# Tuning an antibody Fv against a recombinase catalytic domain

The target is a resolvase/invertase-type recombinase catalytic domain-containing protein from Actinomycetes: MYAAIYTRNARPNAGLFQAQCADCKRLAAESGFEVVGEFHDDGHPGSGLDQLLALARGGNVSAVVVRDVNRFGRAFDAFGRVMTTLDEVGVLLYIVGEGRLTDTQRSVLGLMRVLTDCGTEQPRRGLRP

The starting Fv, with its heavy chain (HC) and light chain (LC) each numbered sequentially: VH: QVQLQESGPGLVAPSQSLSITCTVSGFSLTNSPVNWVRQPPGKGLEWLGMINKKDRQYYNSALKSRLSISKDNSKSQVFLKMNSLHTDDTARYYCARDGHMSIAYWGQGTTLTVSS VL: DIVLTQSPASLSASVGETVTITCRASGNIGKYMAWYQQKQGKSPQLLVYSASKLGDGVPSRFSGSGSGTQYSLKINSLQPEDFGSYYCQHYFTPPQTFGGGTKLEIK

This is the structural model for those sequences.
């Protein structure tokens, strides 16, 4: 089974890039995946994320591995676009330290980002039940 | 040992439909996509489409209206259907499986002749 | 759709020569380029994947290179068994199109 890795730093930083790659590759191997793609952005998600999502639509990749969901950006439309794409093509999301993202965790993360993007006063927390 | 074997009608009249069966062994269709590729006599390779391990299909844009790919995981079979055949559809038809995401394992192919 | 323009369409060379076949993509396909060899009357066989990685059992005289939109297959020290047709293919996004092919004839 195949996986692709996505990494992102706010600024170019070779040490942080290498650490994210190593952690993602470790989780991919532990989860039974061969890594067939490595995509990276510095700054905002951009061409690296676009290429990752295009590869996922190709139908061969079973999973995407990231350090955390904020690699995709914090705005609701960025997270929503990623998760919609992965769901449409049946690609799983794995998060370093958490493993496979469950349907419940996806729903909670989606709700938290909706509340943040709608400009309501938001709790500054992770997942919400 | 990964193996793919195509089986088809050989000769079909124009305007009829093609149905080719790919029987696979040595892997599960729930683990790998299967591709269809054809080659007209003396011509190059043309990608026709694929069905992935989650039953999603992708097609050659020029042929999409005439193509249908399906599978039966329990029988280890993938099916290619093409409607409204023309003489230009005369070709050798292959099914193939990926390795490292690229196509790595090919069947022997089966020849389709479209002729009156 | 991404179009692959492969050149040359045909090539003649002697045993021991080095030859290069090129493939130009109409859009960025990254490293997701494969090369195939097809001998007369046989199914295609994978030579190179991920632009530069050799398929299983492929002799080291074959090498692939390139990224983005420009790709090459190089055959060093051409052998009699290398004659046949060669195809590039991208597998980045569907449709996963092939190049037009190169017929390599050994003098």

All structures and effects described here are unverified predictions from a structural model.

## 1. HC K54N

Owing to HC K54N, the complex is predicted to strengthen. In CDR-H2, the lysine only grazes target G90, whereas the shorter asparagine hydrogen-bonds to the backbone of target V89. HC N52 and Y58 also engage the target's G58–G59 stretch, although HC R56 leaves target E88 and HC M101 loses its backbone bond to target N60. The compact amide probably lets the loop seat better. This variant becomes the template.

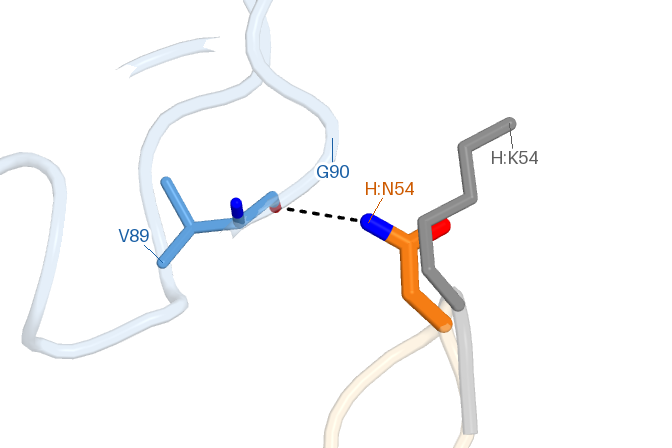
HC K54N beside target V89 and G90, with the old side chain gray, the new one orange and target residues blue. Here and below, any dashes link polar atoms that lie close in one sampled model; the text follows the consensus of the predictions, so the two can differ.

## 2. HC D98S

All told, HC D98S is predicted to bind more strongly. This CDR-H3 position gives up its hydrogen bond to target Y2 but still rests against that residue. Meanwhile HC M50 reaches target N60, and HC Y58 bonds to the backbone of target G59. Those gains may outweigh the lost bond, and the serine is carried forward.

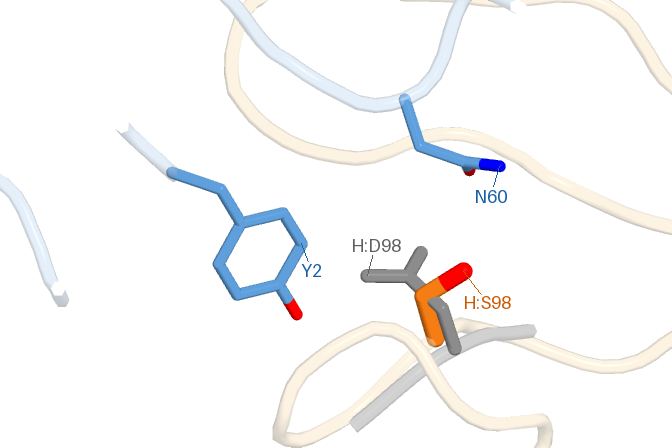
HC D98S with target Y2 and N60.

## 3. HC G99K

The HC G99K variant is expected to bind about as well as the template. Glycine and lysine alike only brush target Y2. HC M101 trades a backbone bond to Y2 for packing against it, while HC M50 and K53 lose contact with target N60 and S62, respectively. The template stays.

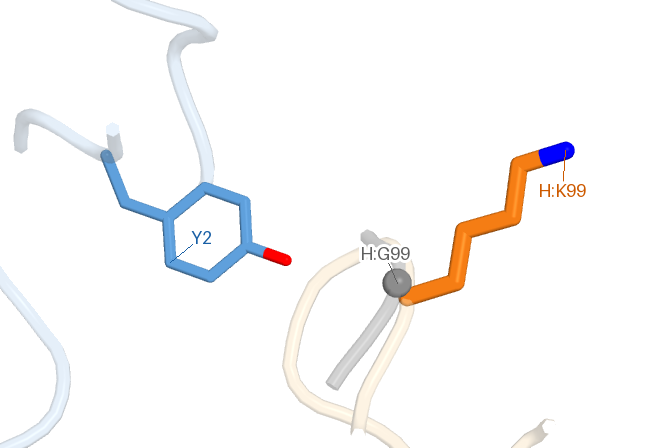
HC G99K near target Y2.

## 4. HC S98D + G99K

With HC S98D + G99K, the prediction is better binding. The aspartate recovers its hydrogen bond to target Y2, and HC M101 gains packing there, though K99 itself still hardly meets the target. The changes seem interdependent: serine beats aspartate beside G99, and lysine adds nothing beside S98. Perhaps the adjacent opposite charges help organize CDR-H3. The pair enters the template.

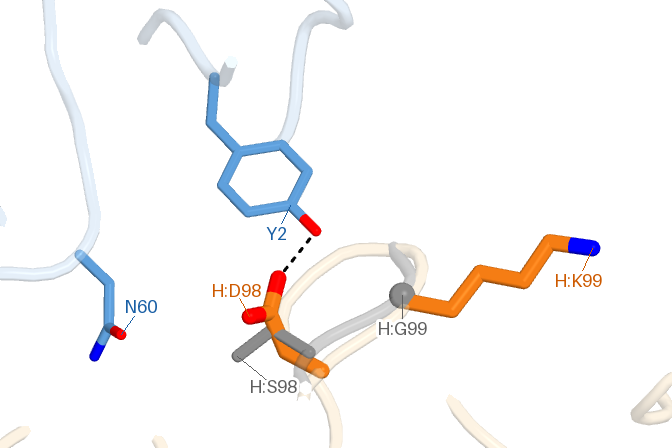
HC S98D + G99K with target Y2 and N60.

## 5. HC K53H + N54T

After HC K53H + N54T, the modelled complex holds together much as before. Histidine replaces the lysine's packing against target M1 and S62 with a hydrogen bond to S62. Threonine only skims target V89, losing the backbone bond that N54 makes, in this template, to target G90. Gain and loss may cancel, and neither change is kept.

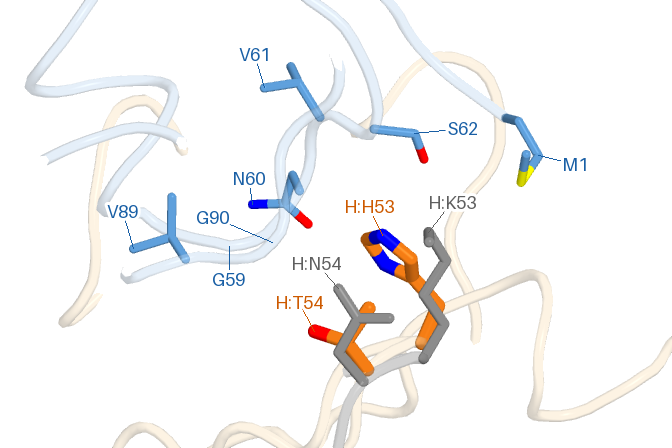
HC K53H + N54T with target M1, G59 to S62, V89 and G90.

## 6. HC Y58L + H100R

Overall, HC Y58L + H100R is predicted to bind far more weakly. In CDR-H2, the tyrosine lies over target G58 and G59 and bonds to the backbone of target R57; leucine just grazes G58. In CDR-H3, arginine keeps the backbone bond to target Y2 but loses the histidine's packing and hydrogen bond with target E34, despite its complementary charge. HC M50, N54 and D98 also lose interactions. The blame cannot be apportioned from this pair, and both changes are dropped.

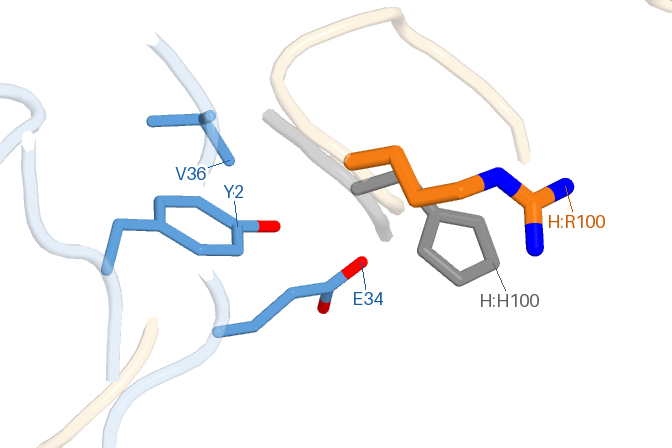
The HC H100R change with target Y2, E34 and V36.

## 7. HC Y58V

HC Y58V is expected to bind less avidly than the template. Valine makes only glancing contact with target G58, giving up the ring's packing and the bond to target R57. HC M50 leaves target N60, and HC R56 loses its bond to target E88. Glycines expose flat backbone, which a short, branched side chain probably covers poorly. The tyrosine stays.

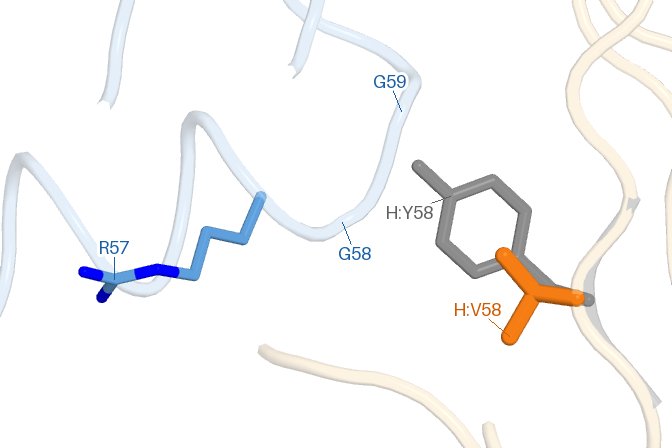
HC Y58V with target R57, G58 and G59.

## 8. LC Q96L

For LC Q96L, predicted binding comes out about the same. The CDR-L3 glutamine scarcely reaches target N60, and leucine makes no lasting contact. The bonds from HC N54 to target G90 and from LC K31 to target V36 disappear at no evident cost, suggesting that they are dispensable. The template is unchanged.

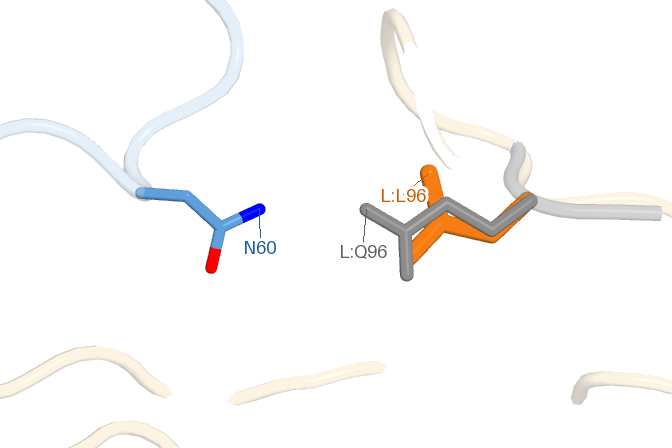
LC Q96L near target N60.

## 9. HC Y58F

HC Y58F leaves the predicted complex about as stable as before. Phenylalanine still covers target G58 and G59 but, lacking the hydroxyl, loses the bond to the backbone of target R57. HC R56 takes up that backbone in place of target E88. The ring appears to matter more than the hydroxyl. The template keeps its tyrosine.

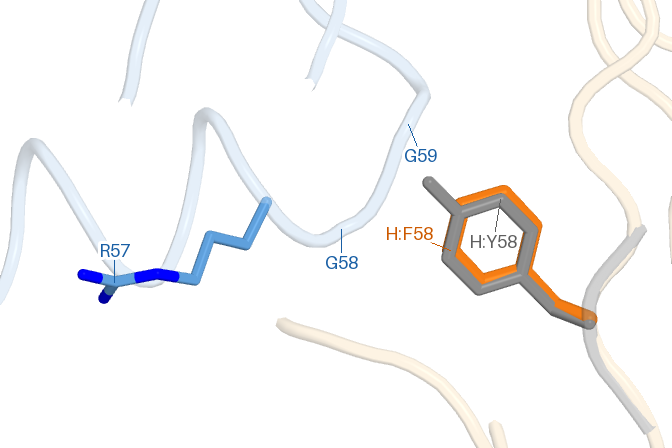
HC Y58F with target R57, G58 and G59.

## 10. LC Y32F

On balance, LC Y32F is predicted to bind no differently. The CDR-L1 tyrosine bonds to the backbone of target V36 and nestles against target F39 and L55. Phenylalanine loses the bond but packs against all of these residues. This greasy patch between a strand and a helix seems content with either ring. The change is not adopted.

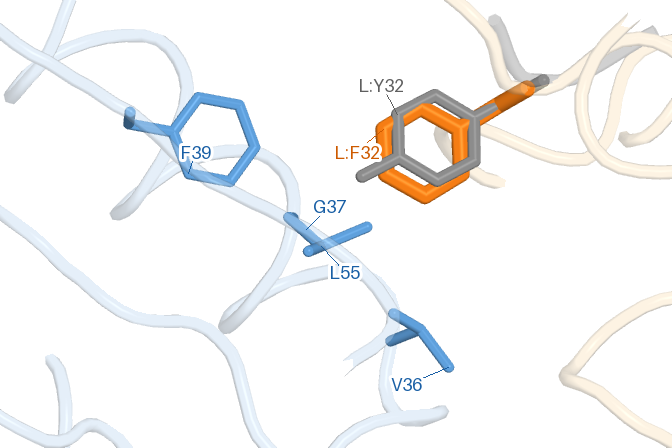
LC Y32F with target V36, G37, F39 and L55.

## 11. HC N52Q

HC N52Q is predicted to bind less tightly than the template. In CDR-H2, asparagine bonds to the backbone of target G59; glutamine keeps that bond and adds others to the target's G58 backbone and N60. However, HC M50 leaves target N60, and HC K53 leaves target M1 and S62. The extra methylene may buy hydrogen bonds at the expense of the neighbors' fit. N52 stays.

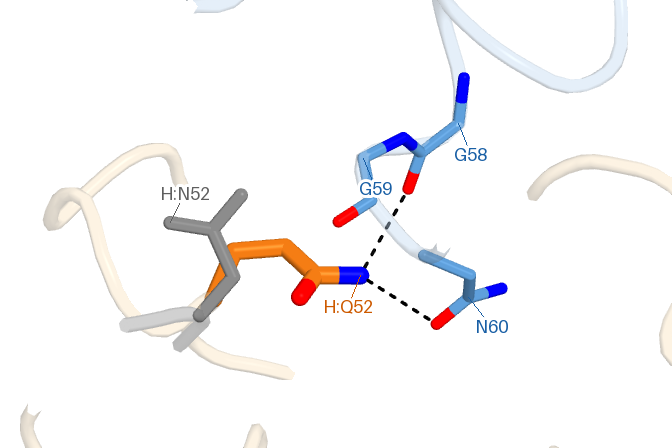
HC N52Q with target G58, G59 and N60.

## 12. LC Y32A

For LC Y32A, the forecast is much worse binding. Alanine only brushes target V36, abandoning both the backbone bond and the packing against target F39 and L55. LC G30 gains a backbone bond and LC K31 a salt bridge, both with target E38, while HC K53 and N54 lose contacts. New polar links apparently cannot pay for uncovering the hydrophobic patch. The variant is discarded.

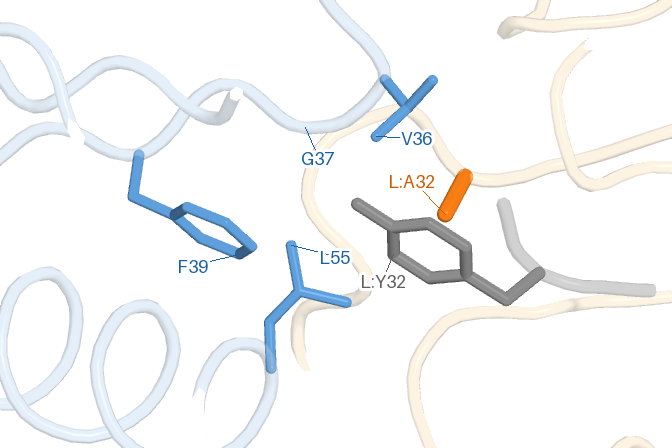
LC Y32A with target V36, G37, F39 and L55.

## 13. HC Y58G

With HC Y58G, the complex is expected to weaken. Removing the side chain ends this position's steady contact with target R57, G58 and G59, and HC M50 again leaves target N60. A new bond from HC K53 to target S62 evidently does not compensate. The template stands.

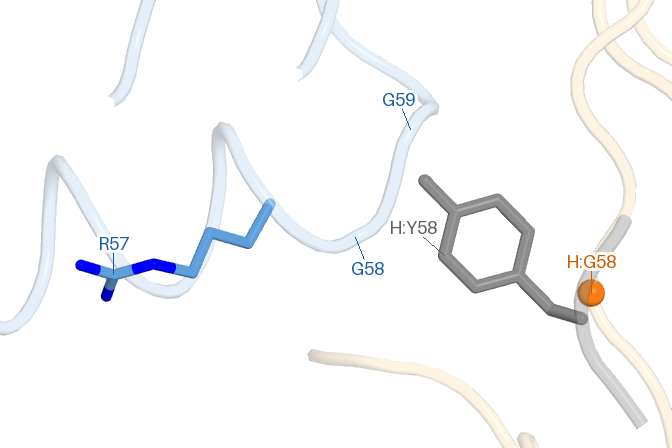
HC Y58G with target R57, G58 and G59.

## 14. HC Y58S

Taken as a whole, HC Y58S is predicted to bind more weakly. Serine offers a hydroxyl but seems too short to reach the target loop from R57 to G59, and the contact between HC M50 and target N60 goes too. Together with valine, glycine and phenylalanine, this points to a need for a broad ring. The serine is not kept.

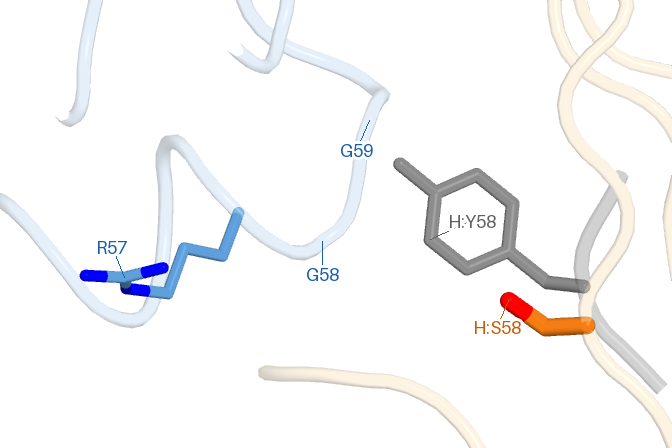
HC Y58S with target R57, G58 and G59.

## 15. LC Y32K

LC Y32K is expected to bind less well than the template. Lysine preserves the hydrogen bond to the backbone of target V36 but loses the packing against target F39 and L55, and LC K31 loses its own bond to V36. Since phenylalanine does the reverse at no cost, the packing looks like the important part. The tyrosine remains.

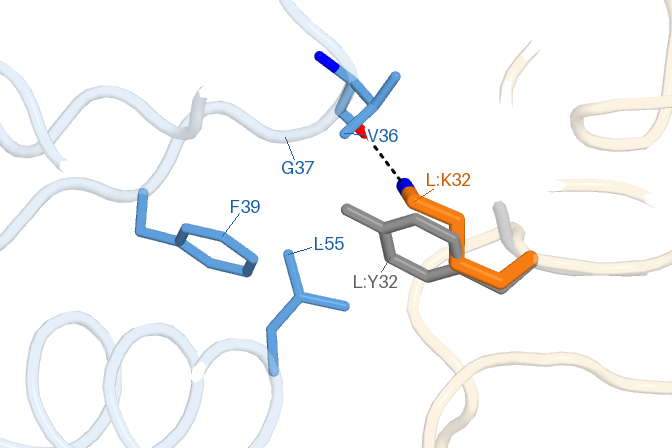
LC Y32K with target V36, G37, F39 and L55.

## 16. HC R56M

As for HC R56M, modelled binding is about the same. In CDR-H2, methionine keeps the arginine's packing against target V89 but loses the bond to the backbone of target E88. HC K53 also leaves target S62, and HC N54 loses its bond to target G90. The positive charge seems unnecessary here. The template is retained.

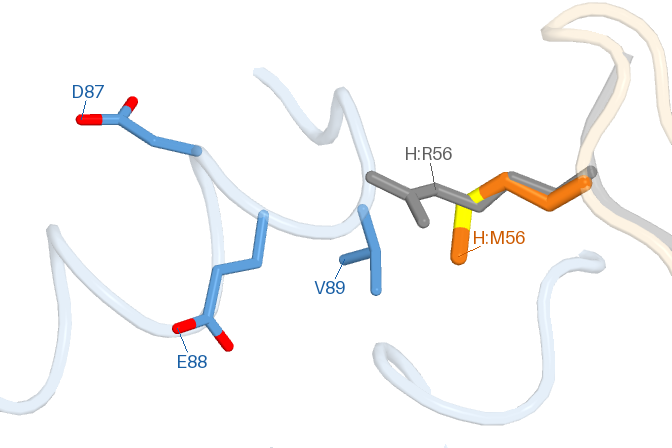
HC R56M with target D87, E88 and V89.

## What this target wants

The best design is variant 4, which differs from the start by HC K54N + G99K. It is predicted to bind far better than the starting Fv, with a confidently modelled interface.

Final sequence: VH: QVQLQESGPGLVAPSQSLSITCTVSGFSLTNSPVNWVRQPPGKGLEWLGMINKNDRQYYNSALKSRLSISKDNSKSQVFLKMNSLHTDDTARYYCARDKHMSIAYWGQGTTLTVSS VL: DIVLTQSPASLSASVGETVTITCRASGNIGKYMAWYQQKQGKSPQLLVYSASKLGDGVPSRFSGSGSGTQYSLKINSLQPEDFGSYYCQHYFTPPQTFGGGTKLEIK

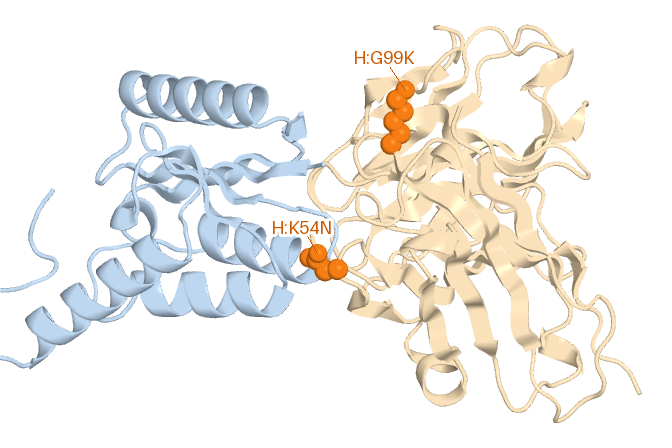
The final complex, with the target pale blue, the binder pale orange and side chains that differ from the start as orange spheres.

Above all, the predictions favor aromatic rings at HC 58, over target G58 and G59, and at LC 32, against target F39 and L55. Tyrosine and phenylalanine serve about equally at either position.

In CDR-H2, they favor asparagine over glutamine at HC 52 and over lysine at HC 54, both facing target backbone. HC 56 accepts arginine or methionine against target V89. In CDR-H3, they favor HC D98, bonded to target Y2, when it is paired with K99.

Other contacts are sensible to preserve, although none is tested by a change of its own. HC H100 engages target Y2 and E34, HC M50 meets target N60, and HC M101 sits among target Y2, V36, L55 and N60. LC F92, T93 and P94 line the target helix from Q51 to G58.

The predictions argue against small side chains at HC 58, alanine or lysine at LC 32, the HC Y58L + H100R pair, and trading well-seated packing for extra hydrogen bonds or salt bridges.